The target is a PemK/MazF family toxin from a type II toxin-antitoxin system of Alphaproteobacteria. Its site combines a largely hydrophobic helix with neighbouring loops and strands that carry several basic side chains.

Target sequence: MLVAFSLPGSTPGGGTILIAWIVMALNFYPRAGQVLMCSFSGFVEPEMIKPRPVVVVSPRLPRRSQIVTVVPISLTEPVPLMPYQVRLSKNYHPDEPDDLPCWAIADHVMNLGLYRLSGFKIGRRKWATPQMTGDDLAAVRDGVLHGLGMFPVAKP

The starting design is a helical minibinder of 85 residues: GFSENERAAYEIFEYTFEVMLQNGPSPEEVAQFLREAGEVYGPRVVAAGARELVEDEGLDPSSPLYQAYEEVYRELEEEDRRLRQ

Predicted starting complex, target first:
């Protein structure tokens, strides 16, 4: 379990200058469908331990700060493909071809601190924060339900 | 070199610090930011990333902003040495 420490004179969960600048750098508190680069420092196998993109699946929740709920994205093809492993319609990583296959591994849904997240650097002083399509995001959220042993409600 | 996780932390730190520098921070803000980042991302990662960006931005070494950075840079280097013992 990672613990972020504030400087002396701050309360636990503070680090108020760092977090404020993270939000400024992202241009807003991360929202559902945003694809961001993520550090998994401190995780231990069989958890995911390598840096990789994640998609934010939580909306802005009341009284929640410094945390978002994410699903990691993998380039490793699952065999067999399970309902909680969602093949995405495109690769959202700006430096990868749009058609490079990737999967949202929705049974690995987790809550992470904002300090693990950034946009993707695409040039000098340029970053991207791609937005997942509505259809892909809906599919990922369905995958989360399957990972919880639930069935998505059929769309009308 | 840096491990994959250290490189990821480096890129996250660099992204945020570069934005901060572009927004005209005070010396006190820079010092506090670097200290907090050092605790979160590790002193070695933050020292290396801060140095690279300060050099790339060409900050005047006699300026209060550079002096605030340099003070914290030395703190981070000392902490890195302690952690390696």
């Amino acid at each position: 379990m990672l613990v972020a420490f504030s400087l002396p004179g701050s309360t636990p969960g503070g680090g108020t200058i760092l977090i404020a600048w993270i939000v400024m750098a992202l241009n807003f508190y991360p929202r559902a469908g945003q694809v961001l680069m993520c550090s998994f420092s401190g995780f231990v196998e069989p958890e995911m331990i390598k840096p990789r993109p994640v998609v934010v699946v939580s909306p802005r929740l009341p009284r929640r700060s410094q945390i978002v709920t994410v699903v990691p994205i993998s380039l490793t093809e699952p065999v067999p493909l399970m309902p909680y492993q969602v093949r995405l319609s495109k690769n959202y990583h700006p430096d990868e071809p749009d058609d490079l296959p990737c999967w949202a591994i929705a049974d690995h849904v987790m809550n992470l601190g904002l300090y693990r997240l950034s946009g993707f650097k695409i040039g000098r002083r340029k970053w991207a924060t791609p937005q997942m399509t509505g259809d892909d995001l809906a599919a990922v959220r369905d995958g989360v339900l399957h990972g919880l042993g639930m069935f998505p409600v059929a769309k009308p | 070199g840096f491990s994959e996780n250290e490189r990821a932390a480096y890129e996250i730190f660099e992204y945020t610090f570069e934005v901060m520098l572009q927004n005209g921070p005070s010396p006190e803000e820079v010092a506090q930011f670097l200290r907090e980042a050092g605790e979160v991302y590790g002193p070695r990662v933050v020292a290396a990333g801060a140095r690279e960006l300060v050099e790339d931005e060409g900050l005047d070494p006699s300026s209060p902003l550079y002096q605030a950075y340099e003070e914290v840079y030395r703190e981070l280097e000392e902490e890195d040495r302690r952690l390696r013992q």

All structures and binding changes described here are computational predictions, not experimental observations. Binder helix 1 runs from target P51 to target W21 and R125, helix 2 covers target I17, L18 and Y115, and helix 3 reaches target R125. Every mutation is in the binder, and each variant is built on the best design so far.

The first variant combines E4R, E14H, E18L and M20E in helix 1. Binder E14 forms a salt bridge with target K121, while binder E4, E18 and M20 touch target P51, R125 and W21, respectively. The mutations make predicted binding weaker. No reliable complex emerges, so the cause is uncertain.

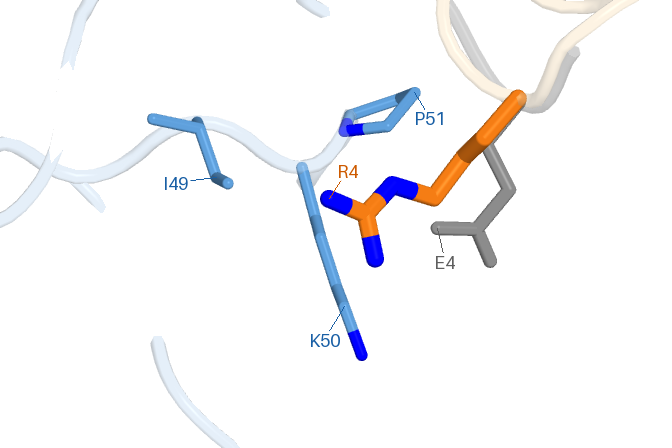
E4R is overlaid on the earlier pose near target I49, K50 and P51, with the old side chain gray, the new one orange and target residues blue. Only one of the repeated predictions is pictured each time, with dashes for its possible hydrogen bonds; the text goes by what most predictions agree on, which may be fewer bonds.

E4T, E36I and Y41M replace the glutamate beside target P51 and two helix 2 residues that hydrogen-bond to the target backbone, binder E36 at target I17 and L18, and binder Y41 at target Y115. This variant is predicted to bind worse than the start. Its placement is uncertain, but neither isoleucine nor methionine can reproduce those side-chain hydrogen bonds.

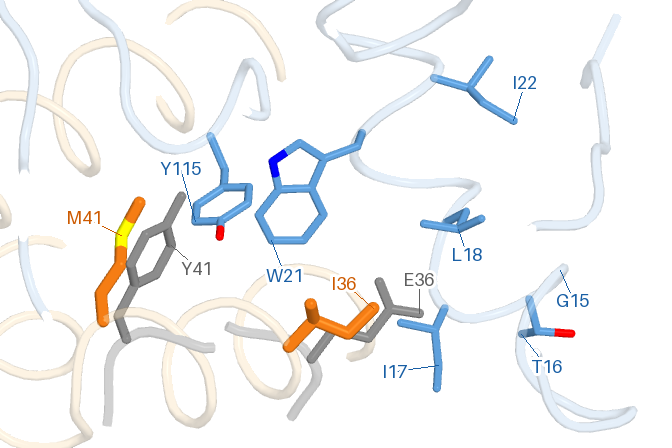
E36I and Y41M are shown with target I17, L18 and Y115.

A37L enlarges a helix 2 alanine that only grazes target L18. In the model, it performs worse than the start. No dependable pose results, and leucine may simply lack room here.

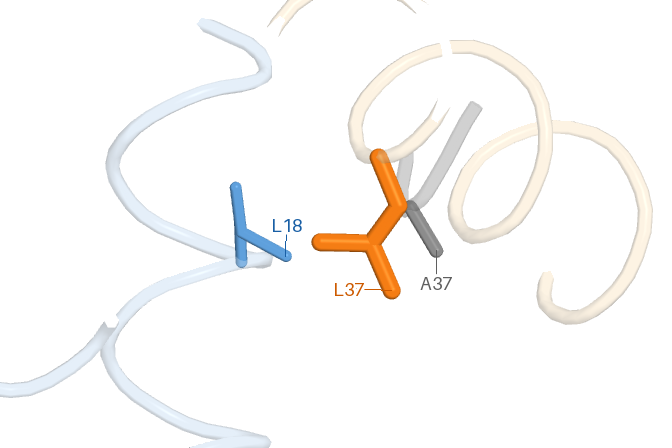
A37L is shown beside target L18.

A8P, E36K and E39R alter, respectively, a contact with target P51, the backbone-binding glutamate and a helix 2 position without a steady partner. They weaken predicted binding and leave the docking unresolved. Proline may disrupt helix 1, and lysine cannot accept hydrogen bonds as glutamate does.

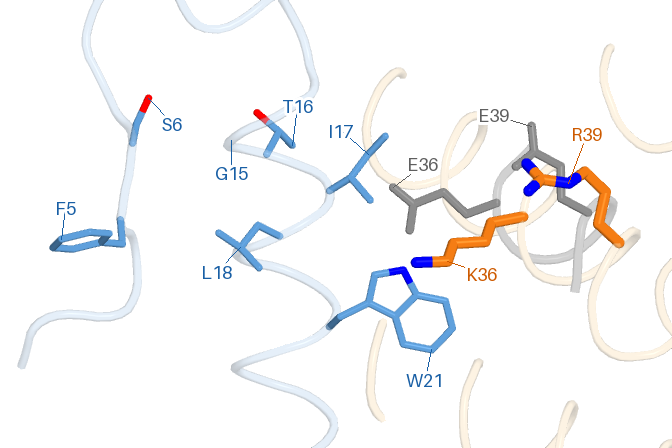
E36K and E39R appear with target G15, I17 and L18.

N5E, V19F and M20P change helix 1. The asparagine touches target S41 and hydrogen-bonds to the backbone of target I49, while the valine and methionine meet target W21. The variant is expected to bind worse than the start. Without a trustworthy structure, a helix-breaking proline is only a plausible explanation.

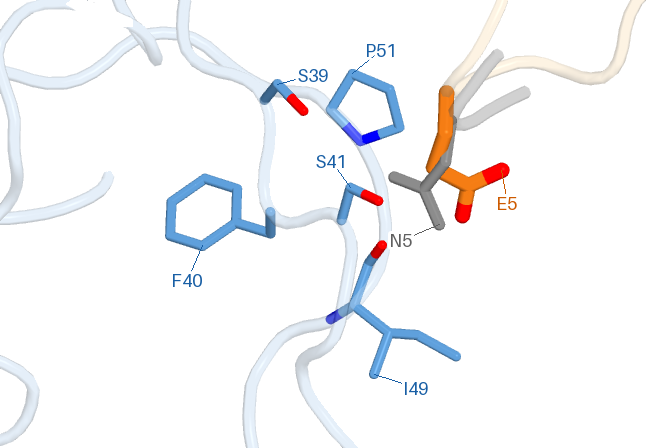
N5E is overlaid on the earlier pose near target S41 and I49.

V19I, Q32M, E36A and D56W span three helices. The first three positions lie against the target's hydrophobic helix, and the fourth skims target R124. Computed performance falls below that of the start. The new contacts are unclear, although alanine necessarily gives up the glutamate's side-chain hydrogen bonds.

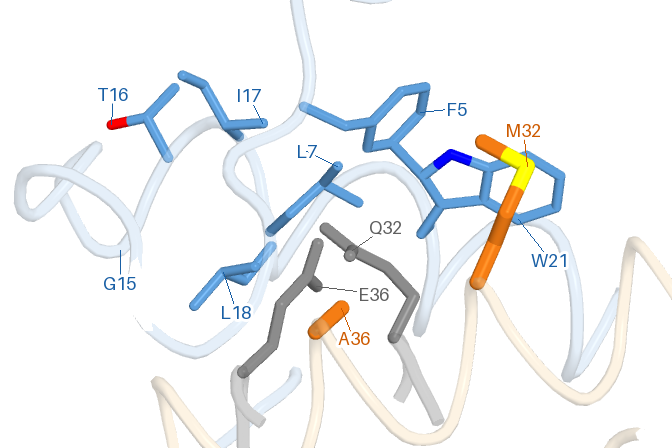
E36A and Q32M are shown with target I17, L18 and W21.

Y15V, E18D, F33N and E39D shorten two acids and replace two aromatics. Binder Y15 lies among target A25, L26, S118, G119 and W127, and binder F33 covers target I17, L18 and W21. The mutations make modelled binding weaker. No pose is secure, possibly because too much nonpolar surface is removed.

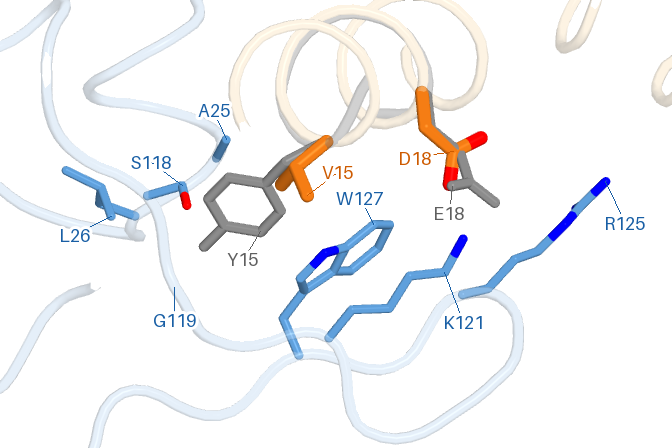
Y15V and E18D are overlaid on the earlier pose near target A25, R125 and W127.

N23D, E29D, E36D and Y41F modify residues that meet target W21, I17 (faintly), L18 and Y115, respectively. The variant is predicted to bind worse than the start, with no settled arrangement. Even conservative mutations may cost hydrogen bonds, since aspartate has less reach than glutamate and phenylalanine lacks tyrosine's hydroxyl.

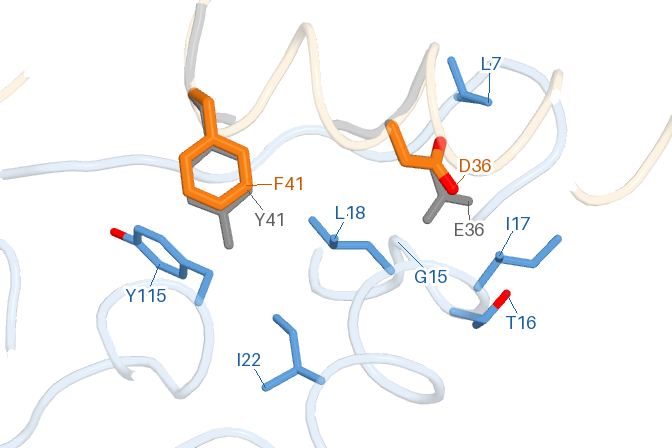
E36D and Y41F are overlaid on the earlier pose near target I17, L18 and Y115.

E18F replaces a helix 1 glutamate resting against target R125. It performs better than the start in the model and is carried forward. The phenylalanine keeps that partner, probably because a flat ring packs well against arginine. Elsewhere, binder N5 gains hydrogen bonds to the backbone of target F40 and S41, and binder V19 reaches target M24, while binder Y15 loses target L26 and S118.

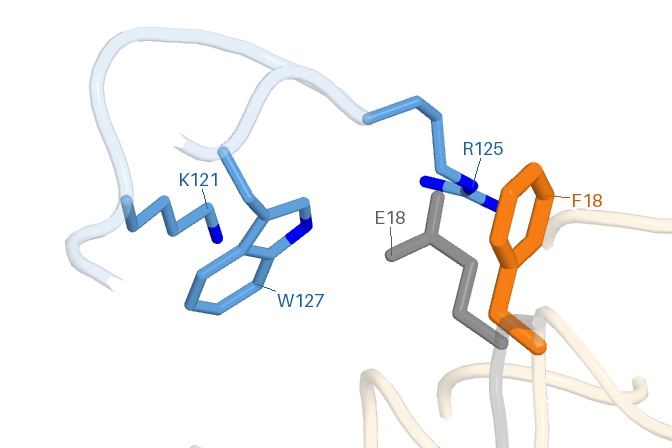
E18F is shown with target K121, R125 and W127.

F33Y adds a hydroxyl to the helix 2 ring that now contacts target L18 and W21. It makes predicted binding weaker than that of the E18F design. Tyrosine keeps both partners and adds target I17, but binder N5 loses its new hydrogen bonds. The local contacts do not explain the decline, though a hydroxyl may be unwelcome on this nonpolar patch.

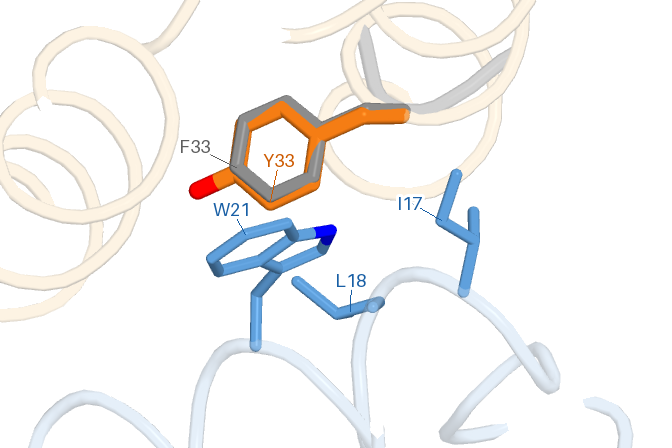
F33Y appears with target I17, L18 and W21.

Y15M, V19A and V30L come next. The tyrosine touches target A25 and W127, the helix 1 valine touches target W21, M24 and A25, and the helix 2 valine has no lasting target contact. The variant is predicted to bind far better than the best design so far, and all three mutations are kept. Binder M15 fits among target A25, L26, S118 and W127, while binder A19 retains only target A25. Binder E14 adds a salt bridge to target R125, and both it and binder F18 reach target W127. A flexible methionine and a small alanine may let helix 1 seat better, but no mutation is tested alone.

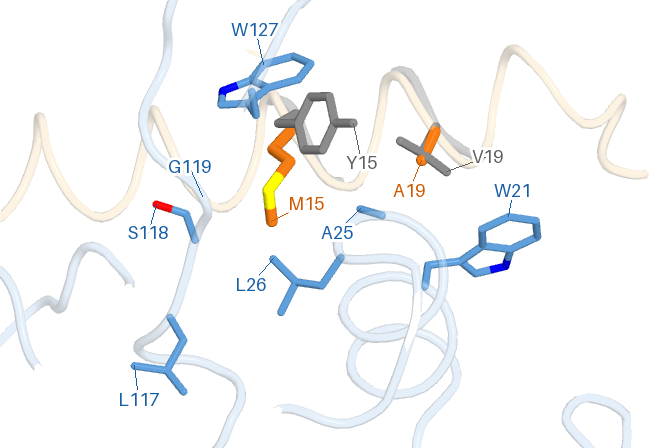
Y15M and V19A are shown with target W21, A25, L26, S118 and W127.

E4Q, M15L, T16M and F33Y alter the contact with target P51, the new methionine, a threonine against target W21 and I22, and the helix 2 ring. Modelled performance is far worse than that of the best design so far. The pose is unreliable, but branching at binder position 15 or bulk at 16 could spoil a close fit.

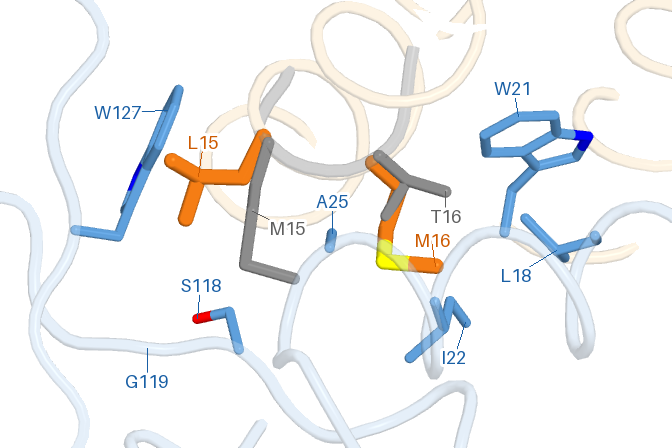
M15L and T16M are overlaid on the earlier pose near target W21, I22 and W127.

N5R and E14V replace the partners of target S41 and of target K121 and R125, while M15Y and F18E restore two starting residues beside target W127. Together they make expected binding far weaker. No clear complex forms, plausibly reflecting both the removed salt bridges and the reversions.

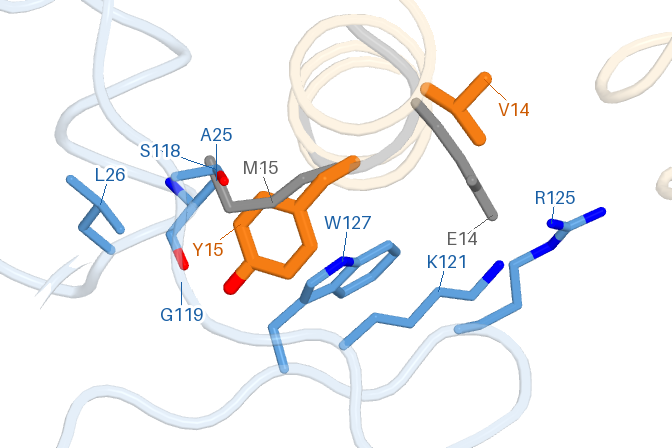
M15Y and E14V are overlaid on the earlier pose near target K121, R125 and W127.

F33I, E36V and Y41F change the helix 2 face over target I17, L18 and Y115, and E57D shortens a helix 3 residue just brushing target R125. The variant is predicted to bind far worse than the best design so far. Its geometry is uncertain, but losing hydrogen bonds to the target backbone is again a likely cost.

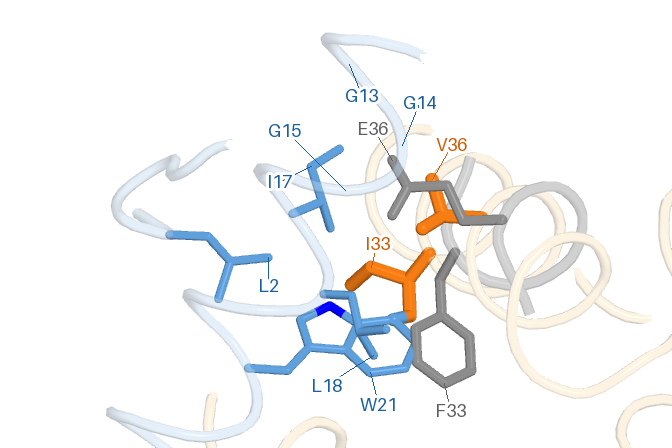
E36V and F33I are shown with target G15, I17, L18 and W21.

N5E, N23H and F33M replace the partners of target S41, W21 and the I17/L18/W21 patch, respectively, and A48E changes a helix 3 residue with no regular target contact. The variant outperforms the best design so far in the model, and all four mutations are retained. Binder E5 hydrogen-bonds to target S41 instead of I49, and binder H23 spans target W21 and M24. Binder M33 keeps target I17 and L18 but leaves target W21, which binder E29 now touches. Better coverage of the target helix may help, though the contributions cannot be separated. N5E also appears in an earlier weaker variant, so a group's result need not apply to each member.

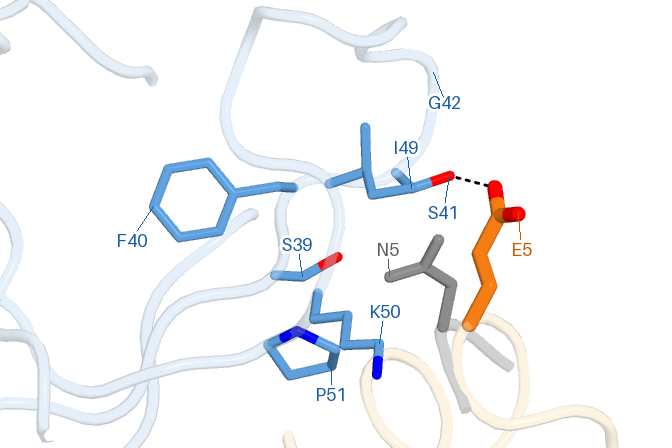
N5E is shown with target S41, I49 and P51.

E4I, I12W, E14D and Y41V alter the contact with target P51, an isoleucine against target R116, L117 and S118, the bridging glutamate and the tyrosine on target Y115. They make predicted binding far weaker, with no credible pose. Tryptophan may be too bulky, and aspartate and valine too short.

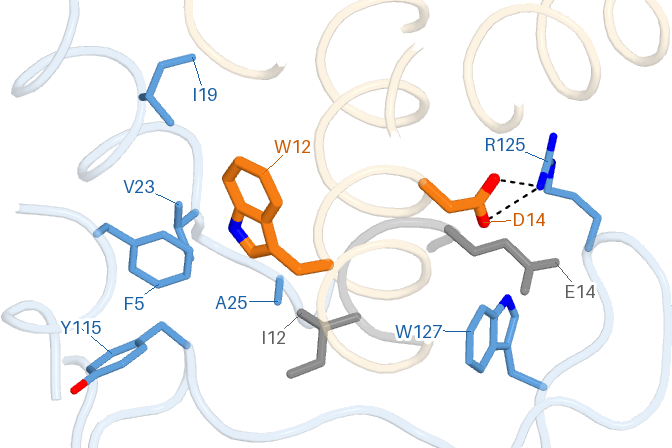
I12W and E14D appear with target Y115, R125 and W127.

E14T, M33F and V40L replace the bridging glutamate, the methionine on target I17 and L18, and a helix 2 valine on target L18 and Y115. The variant is computed to bind far worse than the best design so far. Binder L40 keeps the same partners and binder F33 contacts target L18 and W21, but binder T14 merely grazes target W127. Its lost bridges to target K121 and R125 probably matter, although helix 3 also rearranges its contacts.

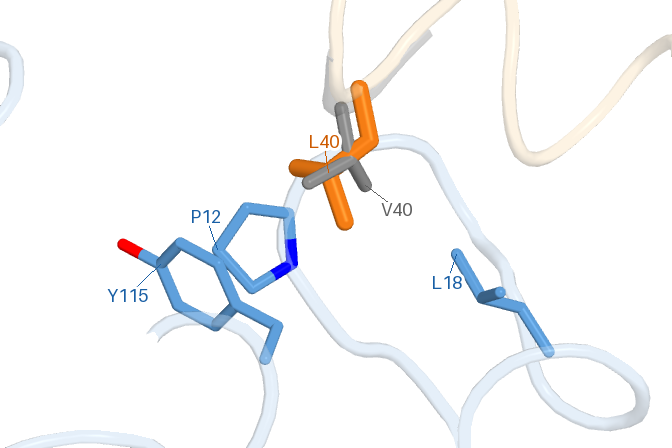
V40L is shown with target P12, L18 and Y115.

The best design overall carries N5E, Y15M, E18F, V19A, N23H, V30L, F33M and A48E, and is predicted to bind far better than the start: GFSEEERAAYEIFEMTFFAMLQHGPSPEELAQMLREAGEVYGPRVVAEGARELVEDEGLDPSSPLYQAYEEVYRELEEEDRRLRQ

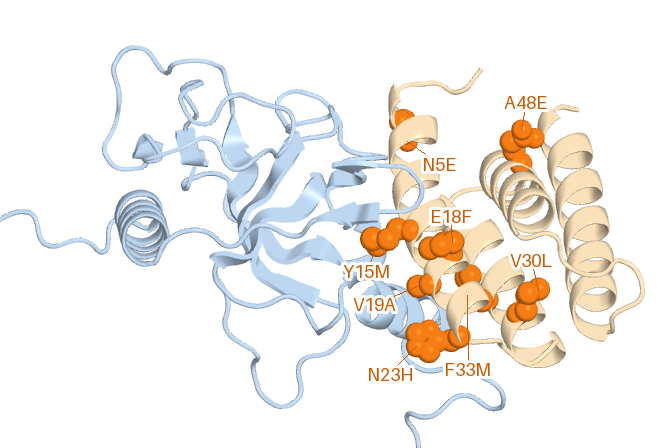
The final complex shows the target in pale blue and the binder in pale orange, with side chains that differ from the start as orange spheres.

The predictions favor a closely fitted nonpolar center with polar anchors around it. On the binder, that means I12, T16 and M20 in place, a flexible M15, a small A19, and H23 and M33 along the target's hydrophobic helix. Facing the target's basic patch, they favor an aromatic at binder position 18, the only gain isolated by a single mutation, and glutamate at 14 to bridge target K121 and R125. Binder E36 and Y41 supply hydrogen bonds to the target backbone. Every variant replacing binder E4, E14, E36 or Y41 fares worse in the model, though always alongside other mutations. The predictions also disfavor leucine at binder position 37, tyrosine at 33 and, less certainly, proline within helix 1.